The target was a Nudix hydrolase domain-containing protein from the Tevenvirinae, a group of bacteriophages, and the sequence used may represent a single domain of it. The binding site ran across several of its strands and onto the neighbouring helices and loops, a surface that mixed hydrophobic side chains, charged groups and accessible backbone.

Target sequence: MEHSAGIIFYNKKTQKVLLAHATETPYWGIPKGHIDPGEDAIAAAIRETKEEIGFDVHSYDLIDFGVKYYIPKKDLHIFIYNGSELPIASECVCTAWFYKDERKVFEMDRFEWVSVSDIPKYCNPSMSNLIASFF

The starting design was a helical minibinder of 65 residues: MDIIEIVAAYLAQLNPRERRQFLRRNRRALERLIDDAFERNPDDPEARAAADALMEEYYRYFRRR

Folding the sequences together gives this model.
Amino acid sequence: MEHSAGIIFYNKKTQKVLLAHATETPYWGIPKGHIDPGEDAIAAAIRETKEEIGFDVHSYDLIDFGVKYYIPKKDLHIFIYNGSELPIASECVCTAWFYKDERKVFEMDRFEWVSVSDIPKYCNPSMSNLIASFF
Amino acid sequence: MDIIEIVAAYLAQLNPRERRQFLRRNRRALERLIDDAFERNPDDPEARAAADALMEEYYRYFRRR
Repeated sequence: MEHSAGIIFYNKKTQKVLLAHATETPYWGIPKGHIDPGEDAIAAAIRETKEEIGFDVHSYDLIDFGVKYYIPKKDLHIFIYNGSELPIASECVCTAWFYKDERKVFEMDRFEWVSVSDIPKYCNPSMSNLIASFF
Repeated sequence: MDIIEIVAAYLAQLNPRERRQFLRRNRRALERLIDDAFERNPDDPEARAAADALMEEYYRYFRRR
């Protein structure tokens, strides 16, 4: 069983959720990643968000919704962000990268605020259903 | 929909044990959410109703037990 943590960013004025595009794939998702040994879920969610969208989150701005089923053999600890400052999509930047054929590939390369009703057009069914469960 | 409405709707779907765990886990964040709803959106009746409902659940578990 793999354990990950992630943060939903929601703009109540526009009813949109922030999504990041996984480089060289068709898929978008919320910022999320594996919980490291010795790391709690909230720390992982904050670290992954900084790495994947370049946005600093304080723990007091998070509401903890606990562990949710995501896909077989993988669950996801979900937080919803309730801070006063929201990420600006054009200012998001991913600093996490890996080598692919001897070149650096950043994990995320695009960022968009997407209406809750449009999420299925961006995300796979598992991610879409997970996000929709809160709205 | 305000985040306080999302939280209130979520709590309504939980059984008593799950509700207690959620409230305990989020005590400070919920106090902030309630306070912000009353201070920033006093004229939004749906957000106000959600804040009232959440405050009643909070006091049920933390001040009347």

All structures and effects described here were predicted by computation and judged at the interface; none was measured.

In the starting model, the binder's first helix lay against target Y10, I63, F65, K68, N82, F134 and F135, while its second helix followed the target stretch from Y60 to F65. Both chains began with a tyrosine at position 10, so the two need to be kept apart. Each candidate was made from the incumbent, meaning the best design so far, and compared with it.

The first candidate, R32M, was predicted to diminish binding sharply. From helix 2, binder R32 had formed a salt bridge with target D61, rested against target Y60 and donated a hydrogen bond to that tyrosine's backbone. Methionine only grazed the two residues. It is long and flexible like arginine but has no charge or side-chain hydrogen-bond donor, which suggested that this part of the site depended on arginine's polar tip.

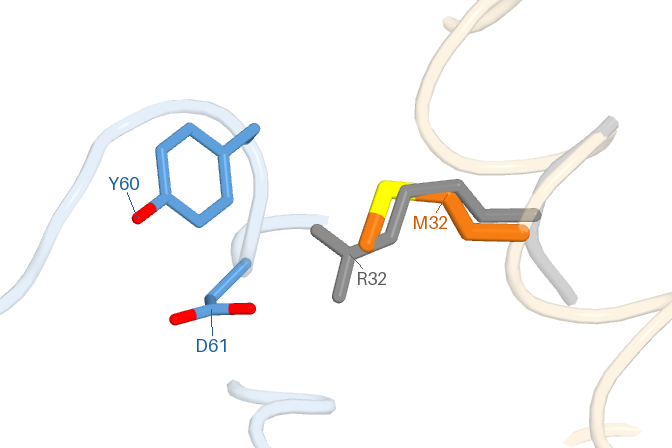
R32M beside target Y60 and D61, with the old side chain in gray, the new one in orange and the target residues in blue. Only one of the repeated predictions is pictured each time, with dashes for its possible hydrogen bonds; some don't hold up in repeat predictions, and the text doesn't count them.

M1L+Y10G+N26S+L33F was also predicted to diminish binding greatly. In the incumbent, the backbone of binder M1 had hydrogen-bonded to target Y10. Binder Y10 had packed against and hydrogen-bonded with target F65 and K68, binder N26 had touched target I63 and bonded to the backbone of target D64, and binder L33 had made only glancing contact. The candidate could not be placed on the target with confidence, so its new contacts were unknown. Glycine removes a side chain and tends to destabilize a helix, but the loss could not be assigned to any one mutation.

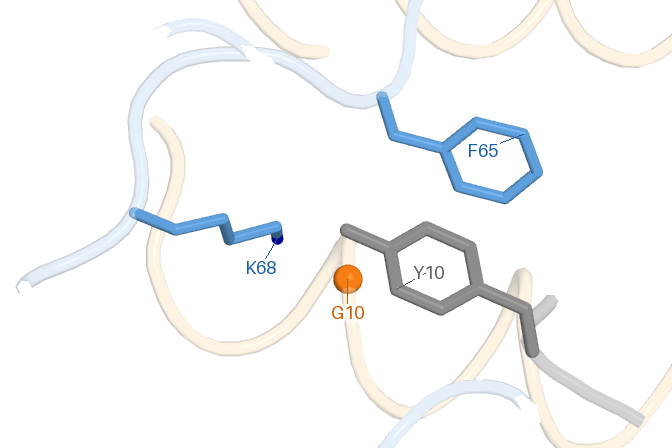
Y10G near target F65 and K68, with the candidate laid onto the earlier design's pose.

On its own, L33F was predicted to diminish binding. The leucine on helix 2 had scarcely reached target I63 and N82, whereas phenylalanine pressed against both. The added contact did not explain the result, although a rigid ring may have been awkward to accommodate there. Touching more of the target did not guarantee a better design.

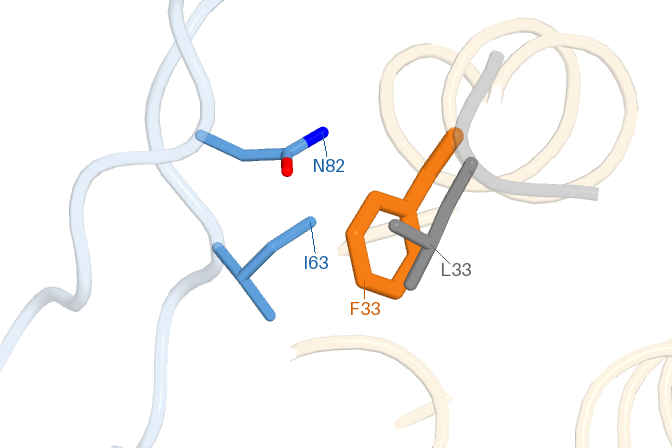
L33F next to target I63 and N82.

With I3Q, the prediction was again diminished binding. Binder I3, at the start of helix 1, had leaned on target N82. Glutamine kept that contact and added hydrogen bonds to the backbone of target Y10 and Y81. An amide must give up its bonds to water when it enters an interface, so the new bonds may not have repaid that cost and the loss of a hydrophobic side chain.

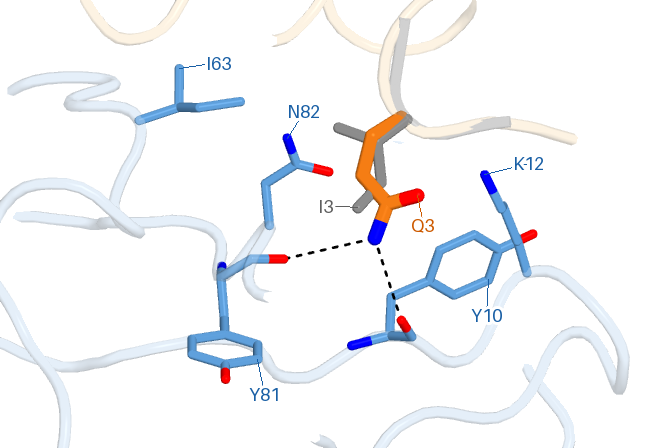
I3Q among target Y10, K12, I63, Y81 and N82.

A37V left predicted binding about the same. Neither alanine nor valine at this helix 2 position made lasting contact with the target, consistent with the lack of effect. The mutation was not kept, and the starting design remained the incumbent.

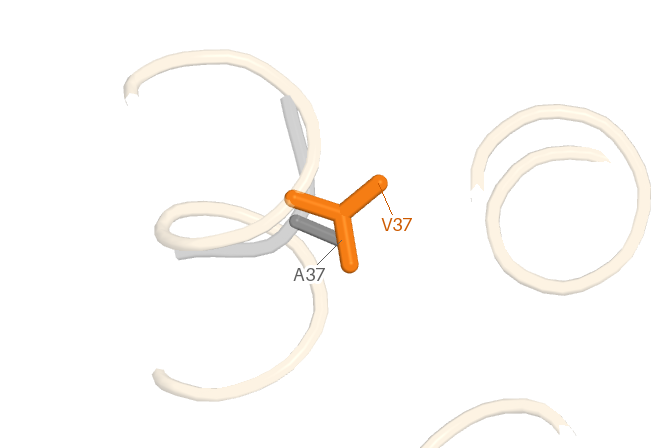
A37V, with no target residue close enough to be drawn.

The candidate I3N was predicted to diminish binding by a wide margin. Asparagine replaced the isoleucine's packing against target N82 with a hydrogen bond to it, and nearby binder I6 lost contact with target F134. Both amides tried at position 3 had thus gained hydrogen bonds and still fared worse, pointing to a preference for hydrophobic bulk. The shorter one may have cost more because it also gave up packing.

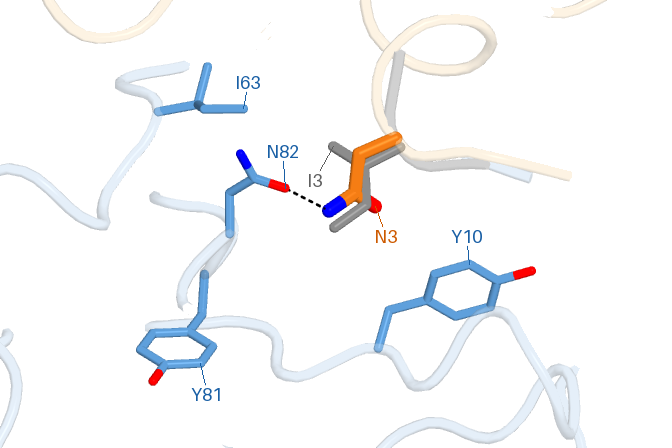
I3N surrounded by target Y10, I63, Y81 and N82.

D2R, a charge reversal in the binder's opening loop, was predicted to diminish binding. The aspartate had lain against target K12 and formed a salt bridge with it; arginine preserved the touch but could not pair with another positive charge. Binder R40 was no longer close to that lysine, yet relief from this like-charge approach was apparently too little to offset the missing bridge.

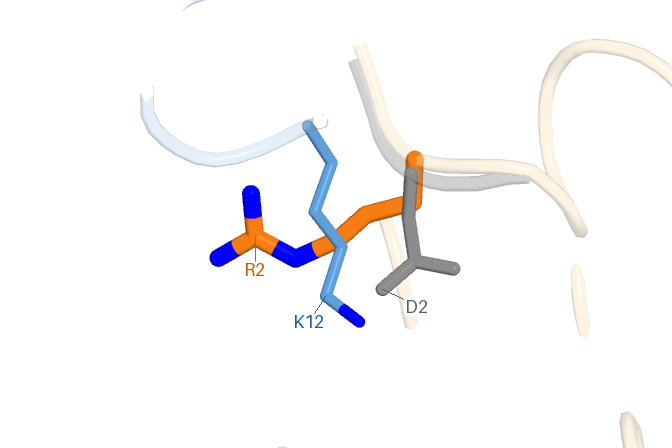
D2R beside target K12.

Diminished binding was also predicted for Y10R in the binder's first helix. The tyrosine had rested on target F65 and K68, hydrogen-bonding to K68 and to the backbone of F65. Arginine still met F65 and reached target F134, but it lost those bonds and brought a positive charge close to K68. Elsewhere, binder I6 gained contact with target F65, while binder F22 parted from target I63. Charge repulsion and the loss of a ring were both plausible causes.

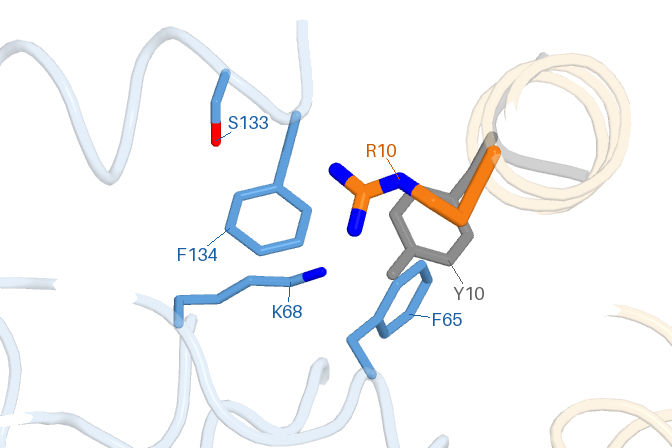
Binder Y10R near target F65, K68, S133 and F134.

The candidate A29V was predicted to boost binding. Alanine on helix 2 had only brushed target L62 and I63, and valine's extra methyl groups settled against both. The likely benefit was that a modest hydrophobic extension filled spare room beside nonpolar target residues. A29V was carried forward in the new incumbent.

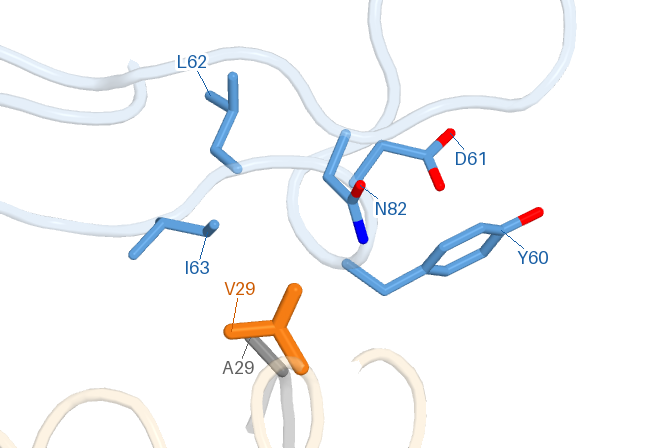
A29V facing target Y60, D61, L62, I63 and N82.

For D2R+Y10F+R32M+L33S, binding was predicted to diminish steeply. The modelled placement was too uncertain to reveal new contacts. The mutations removed the charges that had paired with target K12 and D61, took the hydroxyl from binder Y10, and put a small polar residue where leucine had skimmed target I63 and N82. D2R and R32M had each been unfavorable alone and probably contributed, while the separate effects of Y10F and L33S remained unknown.

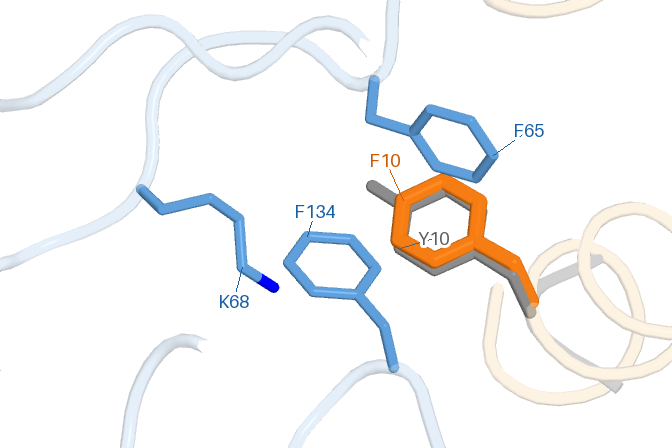
Binder Y10F near target F65, K68 and F134.

R25Y was predicted to diminish binding. Binder R25, on helix 2, had lain along target D64, forming a salt bridge with its side chain and a hydrogen bond with its backbone. Tyrosine found no stable contact with the target. As at binder position 32, an acidic residue next to accessible backbone seemed to suit arginine, which can engage both at once.

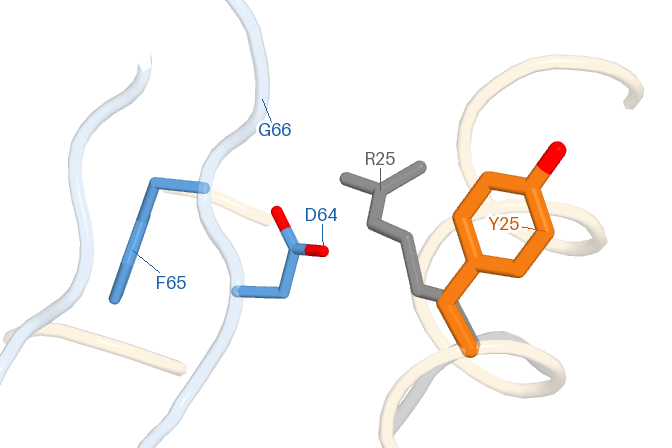
R25Y beside target D64, F65 and G66.

The binder mutation Y10H made essentially no difference to predicted binding. Histidine stayed against target F65 but gave up the tyrosine's hydrogen bonds and its contact with target K68. Meanwhile, binder I6 picked up contact with target F65, and binder V7 with target I63. Either the lost bonds mattered little or the extra packing compensated. Set beside Y10R, this suggested that a largely uncharged ring suited the position. The incumbent kept its tyrosine.

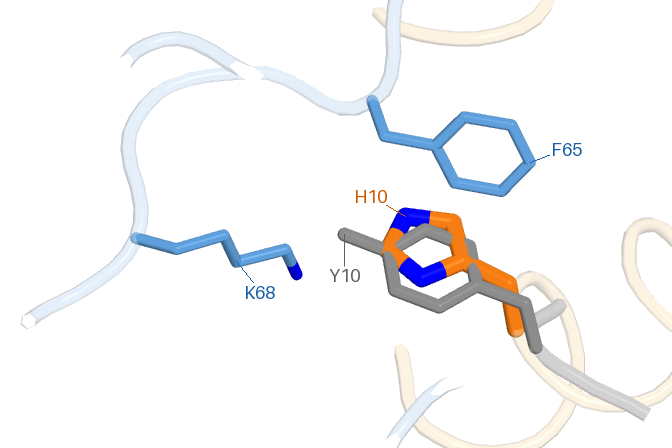
Binder Y10H next to target F65 and K68.

For I6M, the predicted effect was to diminish binding. Methionine on helix 1 touched the same aromatic cluster as isoleucine had, namely target Y10, F134 and F135, although binder Y10 no longer packed against target K68. The contacts offered little explanation, since Y10H had shed that packing without harm. Perhaps the stiffer, branched isoleucine fitted the cluster better than a flexible chain.

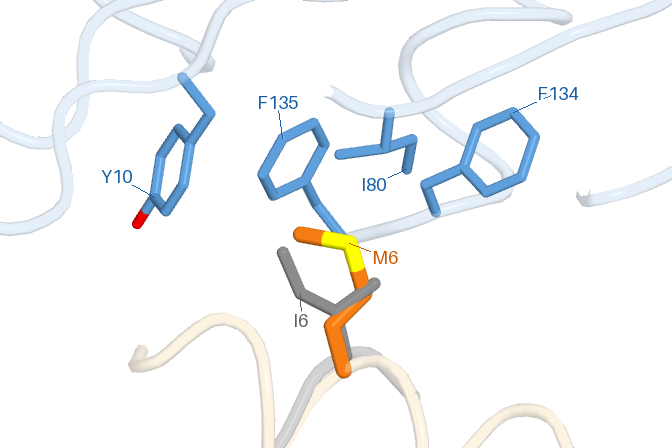
I6M among target Y10, I80, F134 and F135.

Y59R, on helix 3, was predicted to boost binding. Neither residue held a persistent contact with the target, and the only contact to change was that binder M1 came away from target F135. The contacts did not account for the gain; an indirect effect on the binder's fold or overall charge was possible. Y59R joined A29V in the incumbent.

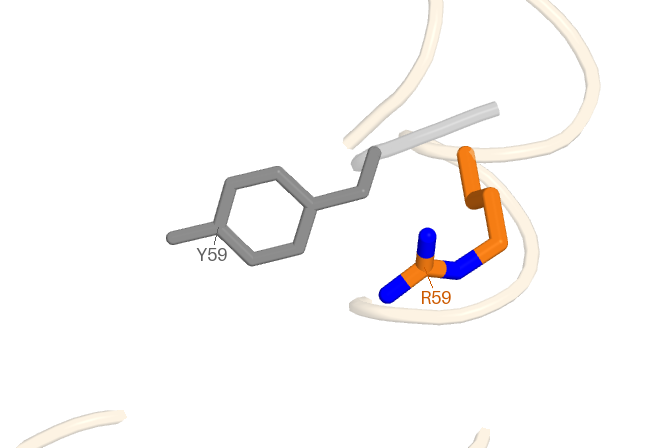
Y59R, with no target residue near enough to be drawn.

The combination A9K+Y10H+A37V+P45V was predicted to boost binding. On helix 1, binder A9 had made no steady contact, whereas lysine reached the backbone of target F135 with a hydrogen bond. Binder H10 again retained only the packing against target F65, and positions 37 and 45 had no lasting target contact before or after. New packing also appeared between binder M1 and target F135, binder I6 and target F65, and binder L30 and target I63.

Because Y10H and A37V had each been neutral in earlier incumbents, A9K was a tempting explanation. However, neither it nor P45V on helix 3 was tested alone, so the gain belonged to the set. All four mutations were carried forward.

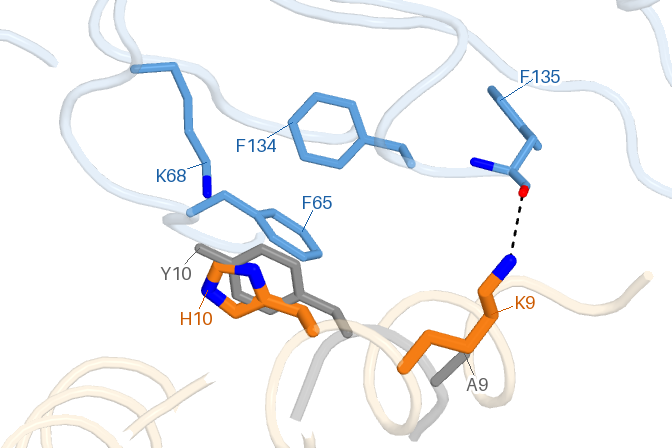
Binder Y10H and A9K near target F65, K68, F134 and F135.

The combination I6T+N26D+R32Q+N41Y was predicted to diminish binding severely. No reliable arrangement of the complex emerged, leaving only the old contacts to reason from. Threonine reduced the hydrophobic surface that binder I6 had offered to the target's aromatic cluster. Aspartate put a negative charge where binder N26 had bonded to the backbone of the acidic target D64, and glutamine could not reproduce the salt bridge from binder R32 to target D61. Binder N41, in a loop, had hardly met target K12. Any of these changes could have contributed.

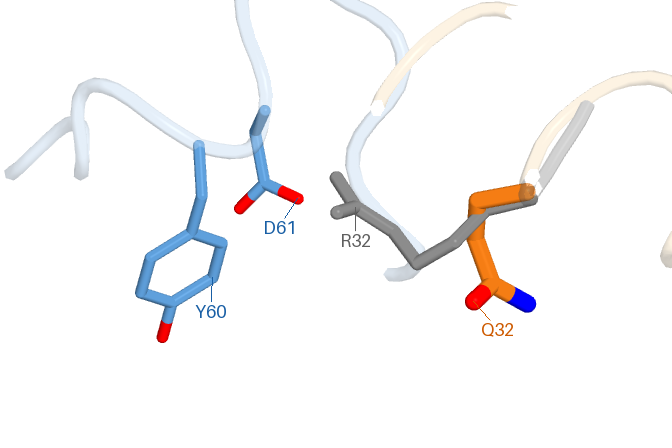
R32Q near target Y60 and D61, with the candidate laid onto the earlier design's pose.

The best design overall carried A9K+Y10H+A29V+A37V+P45V+Y59R. Its interface was modelled with confidence, and together its mutations were predicted to boost binding greatly over the start.

Final sequence: MDIIEIVAKHLAQLNPRERRQFLRRNRRVLERLIDDVFERNPDDVEARAAADALMEEYRRYFRRR

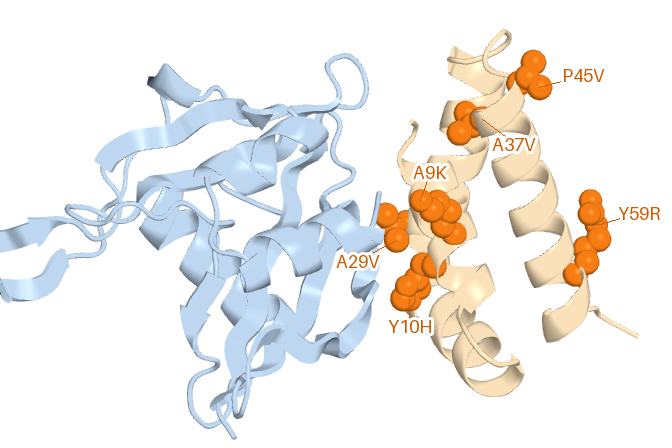
The whole final complex, with the target in pale blue, the binder in pale orange and the side chains that differ from the start as orange spheres.

Taken together, the predictions favored a binder with closely fitted hydrophobic side chains supported by complementary charges. On helix 1, that meant isoleucine at position 3 against target N82, isoleucine at position 6 against target Y10, F65, F134 and F135, and a tyrosine or histidine ring at position 10 against target F65. On helix 2, it meant valine at position 29 against target L62 and I63, with binder F22, N26 and L30 also lining the target's I63 to F65 stretch. The favored charge pairs were binder D2 with target K12, binder R25 with target D64 and binder R32 with target D61, both arginines also bonding to target backbone. Binder R59 helped for reasons the contacts did not show, and binder K9 was supported only as part of a group.

The predictions argued against removing those salt bridges, placing an amide at binder position 3 or bringing arginine close to target K68. They also disfavored methionine at binder position 6 and phenylalanine at position 33, where side-chain shape appeared to matter more than simply keeping or adding contact.